# Substitutions in a nanobody designed against Nocardiopsis glutamyl-tRNA synthetase

Target, glutamyl-tRNA synthetase from Nocardiopsis (possibly a single domain): MKPGIGAEMLTASIAAFSDESLTWDAESLKGALEQAGAAQGLKLGKAQAPVRAAVTGRAVGLSLFESLELLGRERILERLRAALERLNT

Starting nanobody, numbered sequentially along the chain: QVQLQESGGGLVQAGGSLRLSCAASAAGLTIDYMGWYRQAPGKERAAAAAANSDGDTLAADSVKGRFTISRDNAKNTVYLQMNSLKPEDTAVYYCAARPAGGGLYKYWGQGTQVTVSS

Folding the sequences together gives this model.
């Protein structure tokens, strides 16, 4: 992942997941992240990497989107903001 | 191509326990994900707990510490042990399963009613 792209993806993801009209299910979350990634010139595989690192830490047995679904909007935003803050220091 | 049969719902007093079961029949398919979702009256269906075939599990904060999901891969069956039940847990509980290679598409059971009285 190129320098700076992680922070841009985290920022875009926070914006997308803060949208209260976004249905909090795995399919809708995948679509939202895919759109945010495309705006950064990234395919979903690369777009999701900084989000996966921020949300799950190390090993995750469930898919990213099913994990996002279970953890819920508030927990996810908390982890994304914390990860972004680390990159900015 | 996945059929799901929930069982174990019913009426229980607050503070009580209930164990839900869901068996999947999936002719020749490997099931990557099995989970429990619930829909309370007037609310959207929400994820409660899930397990993959490797034994990893995750639960929603609202049920963490009270509900335990477990999975028997040989039987393609998932269980939800529900302890310390509250009236807020009243909902139709749905089993969901996602076969390998199917993206995020889930097959759904018909649901089983859980009612927790005070």
């Amino acid at each position: 992942m190129k320098p700076g792209i992680g922070a841009e993806m985290l920022t875009a993801s926070i914006a997308a997941f803060s949208d209260e009209s976004l249905t909090w299910d795995a399919e809708s979350l995948k679509g939202a992240l895919e759109q945010a990634g495309a705006a950064q010139g990234l395919k979903l595989g690369k777009a999701q990497a900084p989000v996966r690192a921020a949300v799950t830490g190390r090993a995750v047995g469930l898919s990213l989107f099913e994990s996002l679904e279970l953890l819920g909007r508030e927990r996810i935003l908390e982890r994304l903001r914390a990860a972004l803050e680390r990159l900015n220091t | 191509q996945v059929q799901l049969q929930e069982s174990g719902g019913g009426l229980v007093q607050a503070g009580g326990s209930l164990r839900l079961s869901c068996a999947a029949s999936a002719a020749g398919l490997t099931i990557d994900y099995m989970g429990w979702y619930r829909q309370a009256p007037g609310k959207e269906r929400a994820a409660a707990a899930a397990a993959n075939s490797d034994g990893d599990t995750l639960a929603a904060d609202s049920v963490k510490g009270r509900f335990t999901i477990s999975r028997d891969n040989a039987k393609n069956t998932v269980y939800l042990q529900m302890n310390s039940l509250k009236p807020e847990d009243t909902a139709v509980y749905y089993c969901a399963a996602r076969p390998a290679g199917g993206g995020l598409y889930k097959y759904w059971g018909q649901g089983t009613q859980v009612t927790v009285s005070s």

All structures and outcomes below are computational predictions, and none has been measured in an experiment.

## 1. Arg98→Glu

Arg98, in the binder's CDR3, lies against target Glu66 and forms a salt bridge with it. Once Arg98→Glu is introduced, the nanobody is predicted to be a weaker binder, and the starting design remains the parent sequence. The mutant cannot be placed reliably on the target, probably because an attractive charge pair has become a repulsive one.

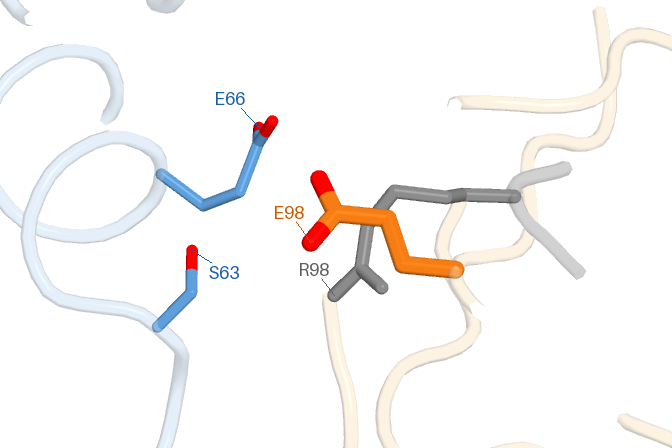
Arg98→Glu beside target Ser63 and Glu66, with the old side chain gray, the new one orange and target residues blue. Throughout, dashed lines are the polar contacts of just the one model drawn; only those that persist from model to model count as bonds in the text.

## 2. Lys106→Asn

Lys106 of CDR3 rests on target Glu66 and forms salt bridges with Glu66 and Glu69. For Lys106→Asn the computed call is worse, so lysine stays. No dependable binding geometry emerges. Asparagine is uncharged and likely too short to reach these carboxylates.

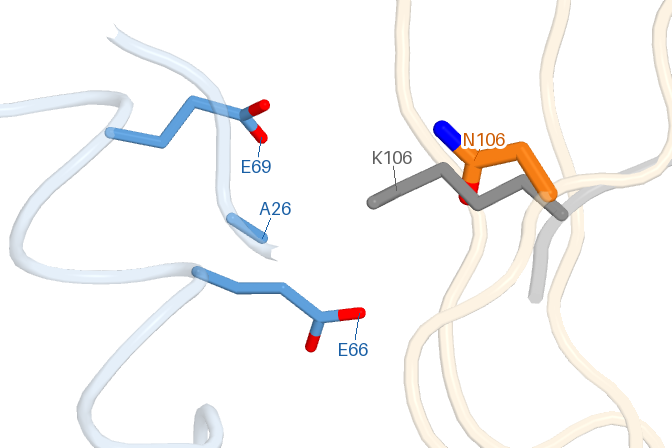
Lys106→Asn, overlaid on the parent's pose, with target Ala26, Glu66 and Glu69.

## 3. Asp56→Asn and Leu104→Phe

Asp56 of CDR2 only grazes target Gly61, whereas Leu104 of CDR3 sits against target Ala26, Glu27, Lys30, Phe65 and Glu66. The two substitutions together reduce predicted target engagement, and neither is kept. The mutant's placement is uncertain. A rigid ring may fit poorly where leucine sat, but the two effects cannot be separated.

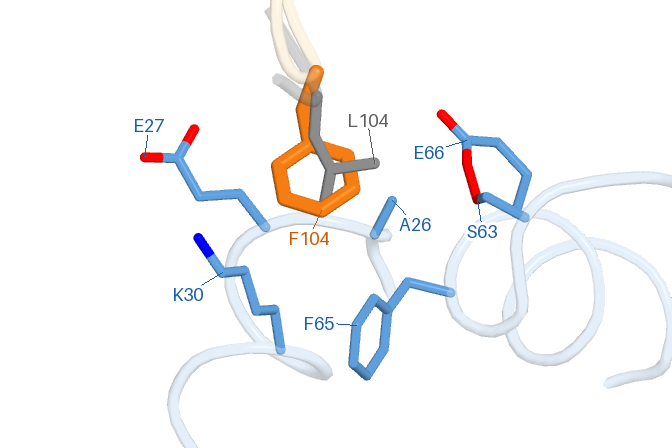
Leu104→Phe among target Ala26, Glu27, Lys30, Phe65 and Glu66.

## 4. Lys106→Tyr

This substitution puts a phenol in place of the lysine that pairs with target Glu66 and Glu69. The verdict on Lys106→Tyr is greatly improved predicted binding, and the mutant becomes the parent sequence.

Tyr106 contacts target Ala26 and Glu66 and hydrogen-bonds to the latter. Binder Asn52 shifts its packing from target Gly61 to Leu62, and binder Leu104 loses target Glu66. A broad ring carrying a hydrogen-bond donor appears to more than repay the lost salt bridges.

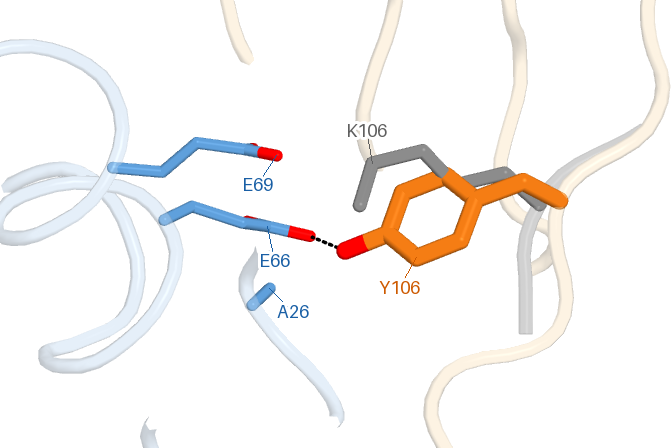
Lys106→Tyr with target Ala26, Glu66 and Glu69.

## 5. Ala50→Ile

Ala50, in CDR2, sets its methyl group against target Leu70. With Ala50→Ile, the binder is expected to bind the target far less readily, and the substitution is dropped.

Ile50 reaches target Glu66 and Ser67 as well as Leu70. Binder Asp56 gains target Leu62 and a salt bridge to Arg58, and binder Ala60 meets target Leu70. However, binder Tyr33 loses target Leu62, while binder Tyr37 and Ala47 stop packing against target Glu69. The added bulk seems to push the partners out of their preferred fit.

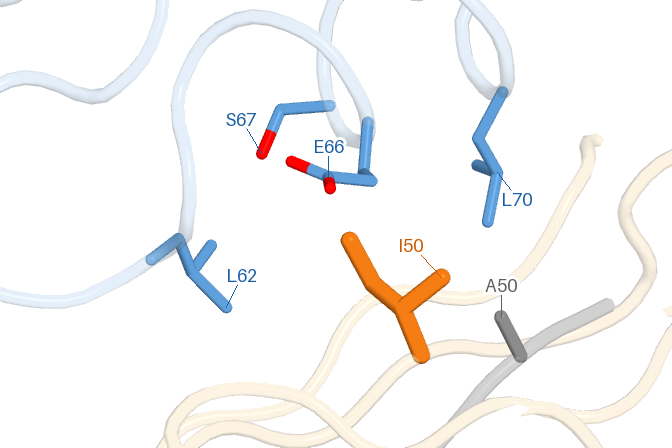
Ala50→Ile with target Leu62, Glu66, Ser67 and Leu70.

## 6. Ala50→Pro

The same alanine, beside target Leu70, is replaced by proline. Once Ala50→Pro is in place, the nanobody is modelled as a much weaker binder, and the parent sequence stands. No well-defined complex results. Proline adds bulk and removes a backbone NH, which may distort the strand leading into CDR2.

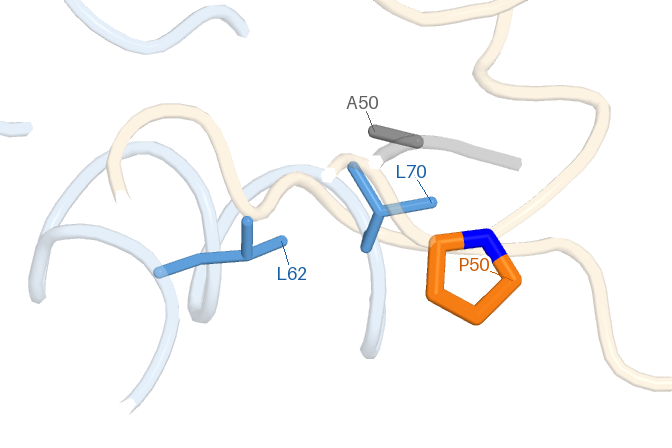
Ala50→Pro, overlaid on the parent's pose, with target Leu62 and Leu70.

## 7. Thr30→Ser and Ala100→Val

Neither Thr30 of CDR1 nor Ala100 of CDR3 touches the target consistently. For this pair the computed call is no real difference, and the parent sequence is retained. Ser30 and Val100 also make no lasting contact, which probably explains the tolerance.

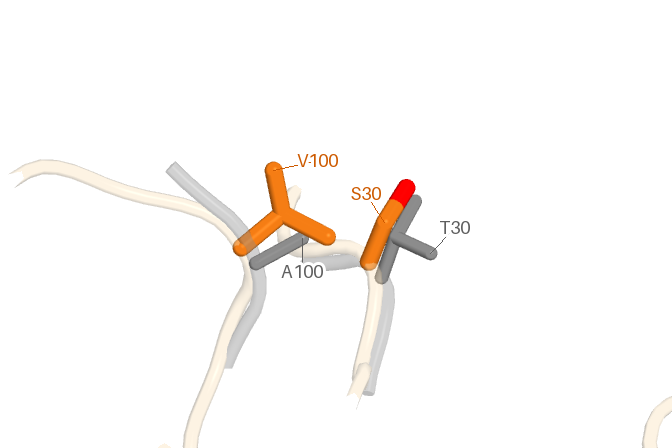
Thr30→Ser and Ala100→Val, with no target residue near enough to be drawn.

## 8. Asn52→Pro

In the parent sequence, Asn52 of CDR2 leans on Leu62 in a target loop. Asn52→Pro sharply reduces predicted target engagement and is discarded. The mutant has no convincing position on the target. Proline lacks the side-chain amide and restricts the backbone, and either change could unsettle CDR2.

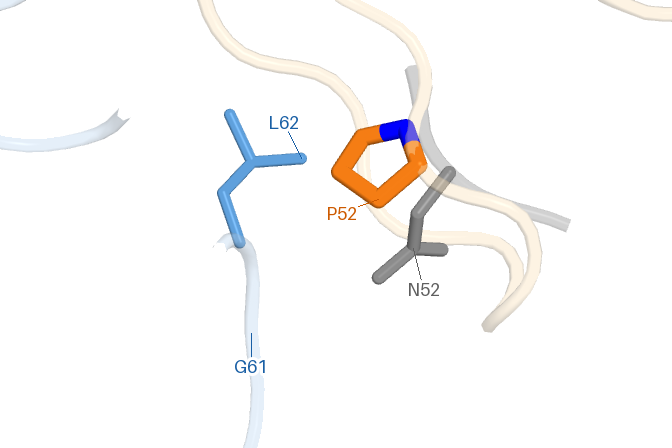
Asn52→Pro, overlaid on the parent's pose, with target Gly61 and Leu62.

## 9. Leu104→Phe and Tyr106→Lys

Leu104 now contacts target Ala26 and Lys30, while Tyr106 covers target Ala26 and Glu66 and hydrogen-bonds to the latter. The verdict on the pair is greatly reduced predicted binding, so both parent residues stay. The complex is poorly defined. Restoring lysine undoes the favorable change in mutant 4, and Phe104 may add crowding, although it is again not tested alone.

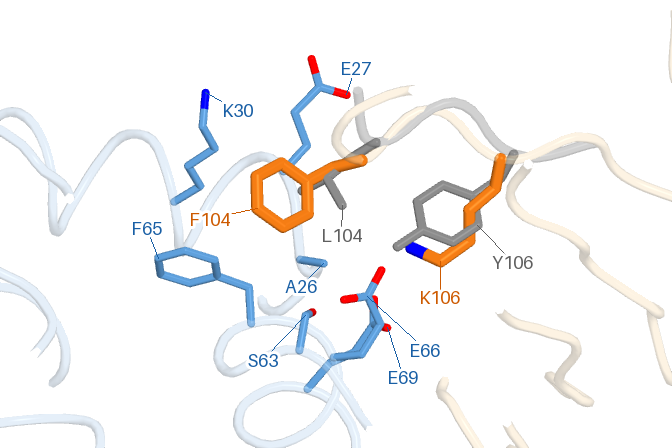
Leu104→Phe and Tyr106→Lys with target Ala26, Lys30, Phe65, Glu66 and Glu69.

## 10. Leu58→Ile

Leu58 of CDR2 nestles among target Leu62, Ser67, Leu70 and Leu71. Carrying Leu58→Ile, the binder is predicted to bind far less readily, and leucine is kept. Ile58 still touches the target leucines but loses Ser67. Since the two side chains are isomers, this hydrophobic patch appears sensitive to shape, though the small change in contacts hardly explains so large a drop.

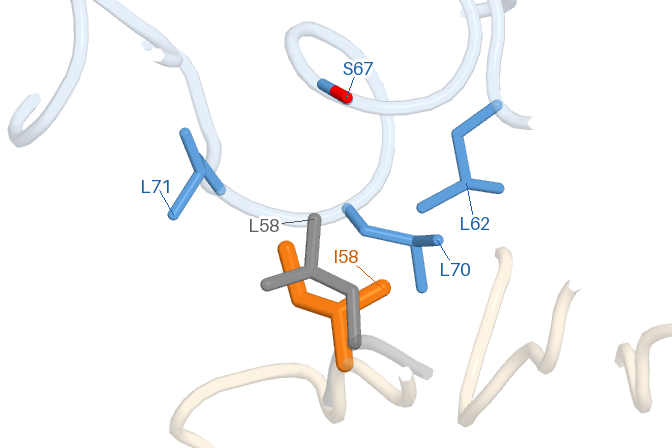
Leu58→Ile with target Leu62, Ser67, Leu70 and Leu71.

## 11. Asn52→Ser and Leu58→Tyr

Both residues adjoin target Leu62, and Leu58 also meets target Ser67, Leu70 and Leu71. Once both substitutions are made, the nanobody is expected to be a much weaker binder, and neither is carried forward. Its orientation on the target is unresolved. Tyrosine may be too large for the leucine patch, serine may be too short to replace asparagine, or both.

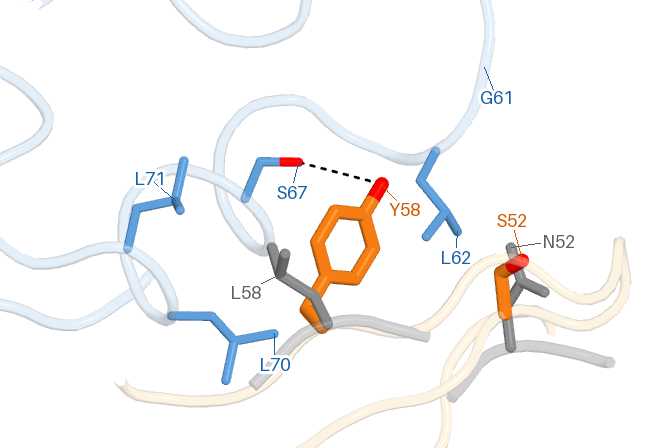
Asn52→Ser and Leu58→Tyr with target Gly61, Leu62, Ser67, Leu70 and Leu71.

## 12. Asp56→Leu

Asp56 rests against target Gly61 in the parent sequence. For Asp56→Leu the computed call is far worse, and aspartate stays. Leu56 contacts target Arg58 instead, while binder Ala50 loses target Leu70 and binder Asn52 loses target Leu62. The cost plausibly comes from this wider displacement of CDR2.

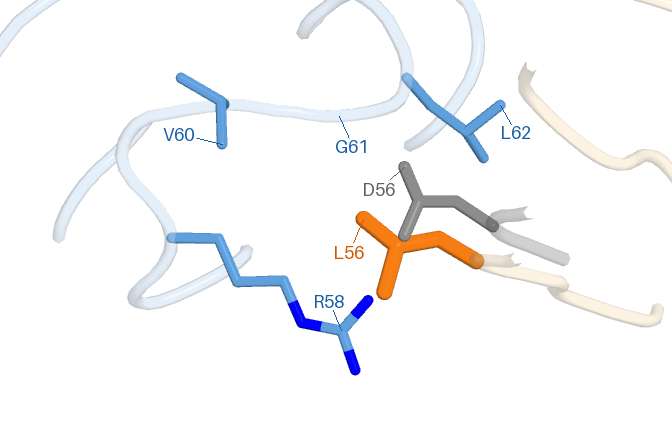
Asp56→Leu with target Arg58, Val60, Gly61 and Leu62.

## 13. Ala50→Gly and Pro99→Leu

Ala50 touches target Leu70, and Pro99 of CDR3 has no persistent target contact. Together, Ala50→Gly and Pro99→Leu improve predicted target engagement, and this mutant becomes the parent sequence.

Gly50 merely brushes target Leu62 and Leu70, and Leu99 still makes no regular contact, so added packing does not explain the gain. Glycine may let the surfaces settle closer, or losing proline may relax CDR3. Neither substitution can be credited alone.

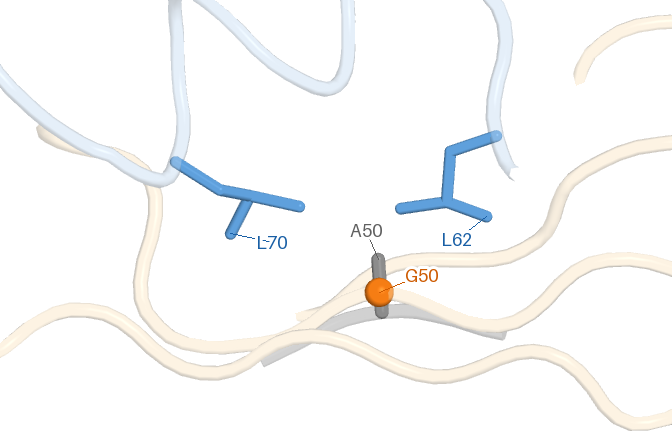
Ala50→Gly with target Leu62 and Leu70.

## 14. Asp56→Asn and Tyr106→Lys

Asp56 adjoins target Gly61, while Tyr106 contacts target Ala26 and hydrogen-bonds to Glu66. The verdict on this pair is essentially unchanged predicted binding, and the parent sequence is retained.

Asn56 keeps the Gly61 contact, Lys106 restores the salt bridges to target Glu66 and Glu69, and binder Arg98 gains packing against Glu66. Tyrosine's advantage in mutant 4 thus seems to depend on context, with Asn56 or the new Gly50 and Leu99 possibly making up the difference.

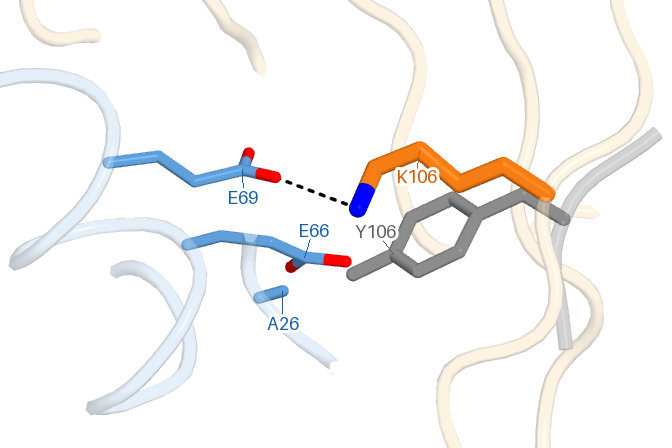
Tyr106→Lys with target Ala26, Glu66 and Glu69.

## 15. Asp56→Tyr

Here the aspartate beside target Gly61 gives way to an aromatic ring. With Asp56→Tyr, the binder is expected to bind about as before, and the substitution is not adopted. Tyr56 lies along target Val60 and Gly61. A negative charge therefore seems unnecessary here, and bulk alone is unlikely to explain the leucine result. Keeping the Gly61 contact may matter more, although leucine was tested in a different parent.

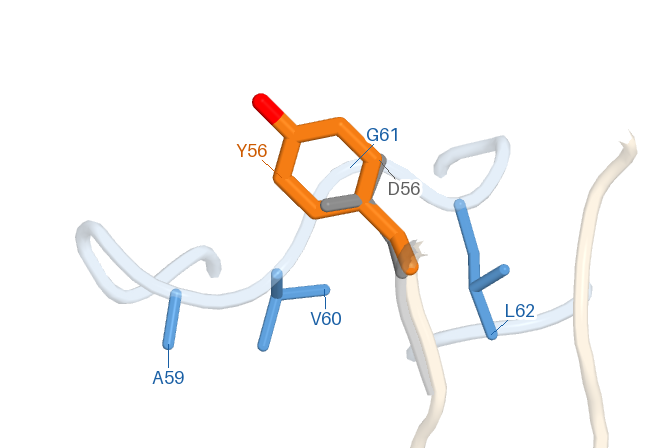
Asp56→Tyr with target Ala59, Val60, Gly61 and Leu62.

## 16. Tyr33→Phe and Tyr106→Phe

Tyr33 of CDR1 lies against target Leu62 and Glu66, and Tyr106 contacts target Ala26 and hydrogen-bonds to Glu66. Once both hydroxyls are removed, the nanobody is predicted to be a far weaker binder, so the tyrosines stay. The mutant cannot be positioned with confidence. Losing the hydrogen bond to Glu66 is a plausible cause, but this pair does not separate the two sites.

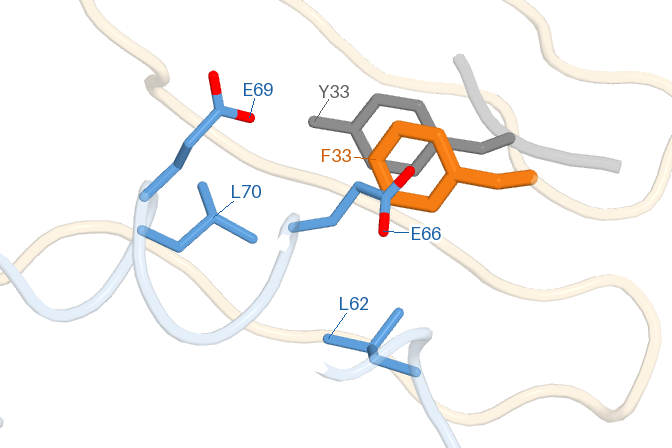
Tyr33→Phe with target Leu62, Glu66, Glu69 and Leu70.

## 17. Asn52→Ile

In the present parent sequence, Asn52 hydrogen-bonds to the backbone of target Gly61 and touches Leu62. For Asn52→Ile the computed call is much worse, and asparagine is kept. No reliable complex is obtained. Isoleucine is of similar size but cannot hydrogen-bond through its side chain, which may leave the target backbone without a partner.

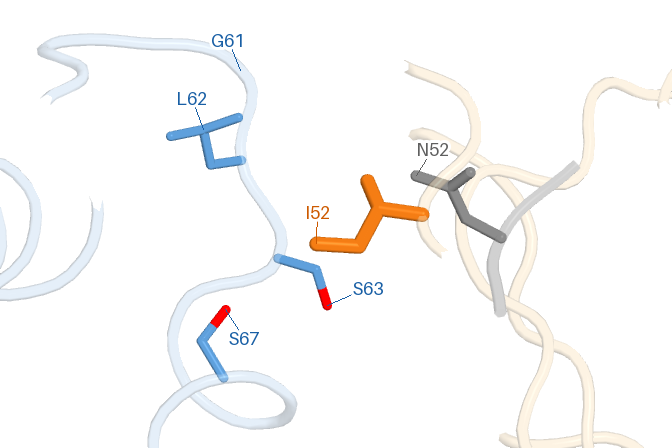
Asn52→Ile with target Gly61, Leu62, Ser63 and Ser67.

## 18. Tyr106→Phe

Tyr106, which contacts target Ala26 and hydrogen-bonds to Glu66, is now the only residue to lose its hydroxyl. Tyr106→Phe greatly reduces predicted target engagement and is not kept. The binding geometry is again uncertain, and this substitution could by itself account for mutant 16. Taken with the lysine and asparagine results, it suggests that position 106 needs a donor long enough to reach target Glu66.

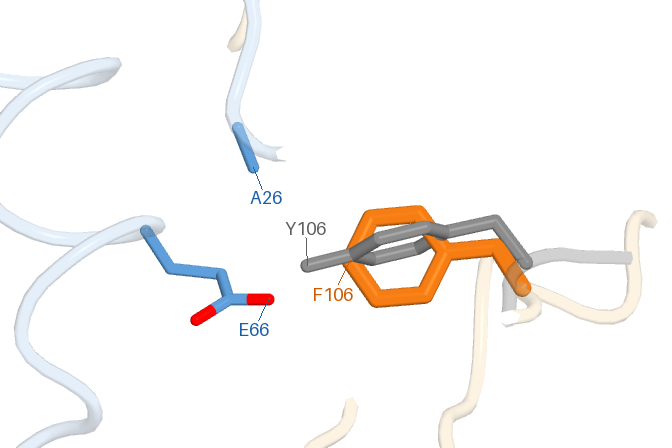
Tyr106→Phe with target Ala26 and Glu66.

## 19. Asn52→Gly

This substitution removes the side chain that bonds to the target Gly61 backbone and rests on Leu62. The verdict on Asn52→Gly is strongly reduced predicted binding, and the parent sequence is unchanged. Gly52 only skims both target residues, and binder Asp56 slides from target Gly61 to Val60. The asparagine amide probably holds CDR2 in register with this loop.

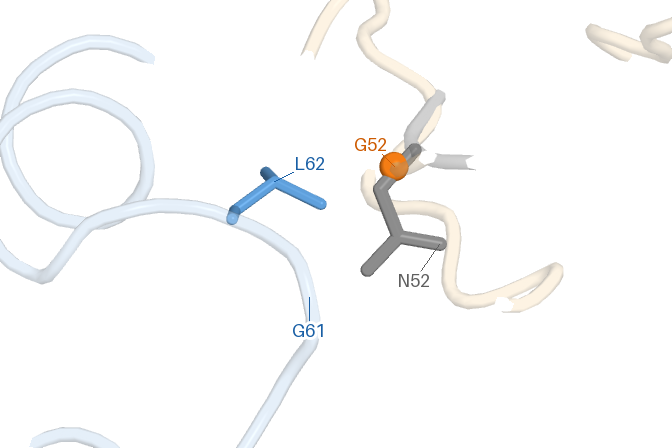
Asn52→Gly with target Gly61 and Leu62.

## Final design and what the predictions favor

The best design is mutant 13, which carries Ala50→Gly, Pro99→Leu and Lys106→Tyr. It is predicted to bind far better than the starting nanobody, with a confidently modelled interface.

Final sequence: QVQLQESGGGLVQAGGSLRLSCAASAAGLTIDYMGWYRQAPGKERAAAAGANSDGDTLAADSVKGRFTISRDNAKNTVYLQMNSLKPEDTAVYYCAARLAGGGLYYYWGQGTQVTVSS

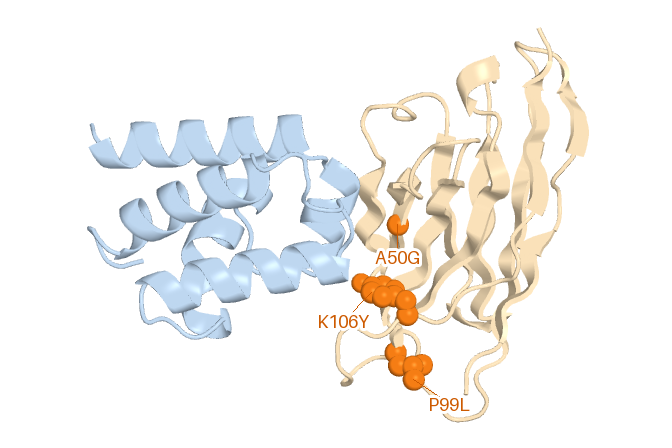
The final complex, with the target pale blue, the binder pale orange and the side chains that differ from the start as orange spheres.

At the target's acidic Glu66 and Glu69, the predictions favor positive charges and hydrogen-bond donors. Binder Arg98 pairs with Glu66, and position 106 suits tyrosine or, in some backgrounds, lysine. Glutamate at 98 and asparagine or phenylalanine at 106 are disfavored.

At the hydrophobic patch of target Leu62, Leu70 and Leu71, they favor leucine at binder position 58 and a very small residue at 50. Even isoleucine is a poor fit at either site, as is proline at 50. Along the adjoining loop, binder Asn52 bonds to the target Gly61 backbone, and every replacement tried fares worse. Position 56 is more permissive, accepting tyrosine in the final background, though leucine is disfavored in an earlier one.

Binder Leu104 covers target Ala26, Lys30 and Phe65, and binder Tyr33 covers target Leu62 and Glu66. Both are best retained, although their replacements were tested only in combination. Framework residues also take part, with Tyr37 bonding to target Glu69, Ala47 touching target Glu69 and Leu70, and Asp61 pairing with target Arg75. Binder Lys64 places a like charge near that arginine, but none of these framework positions was varied. Overall, the predictions favor exact fit and well-placed polar groups over added hydrophobic bulk.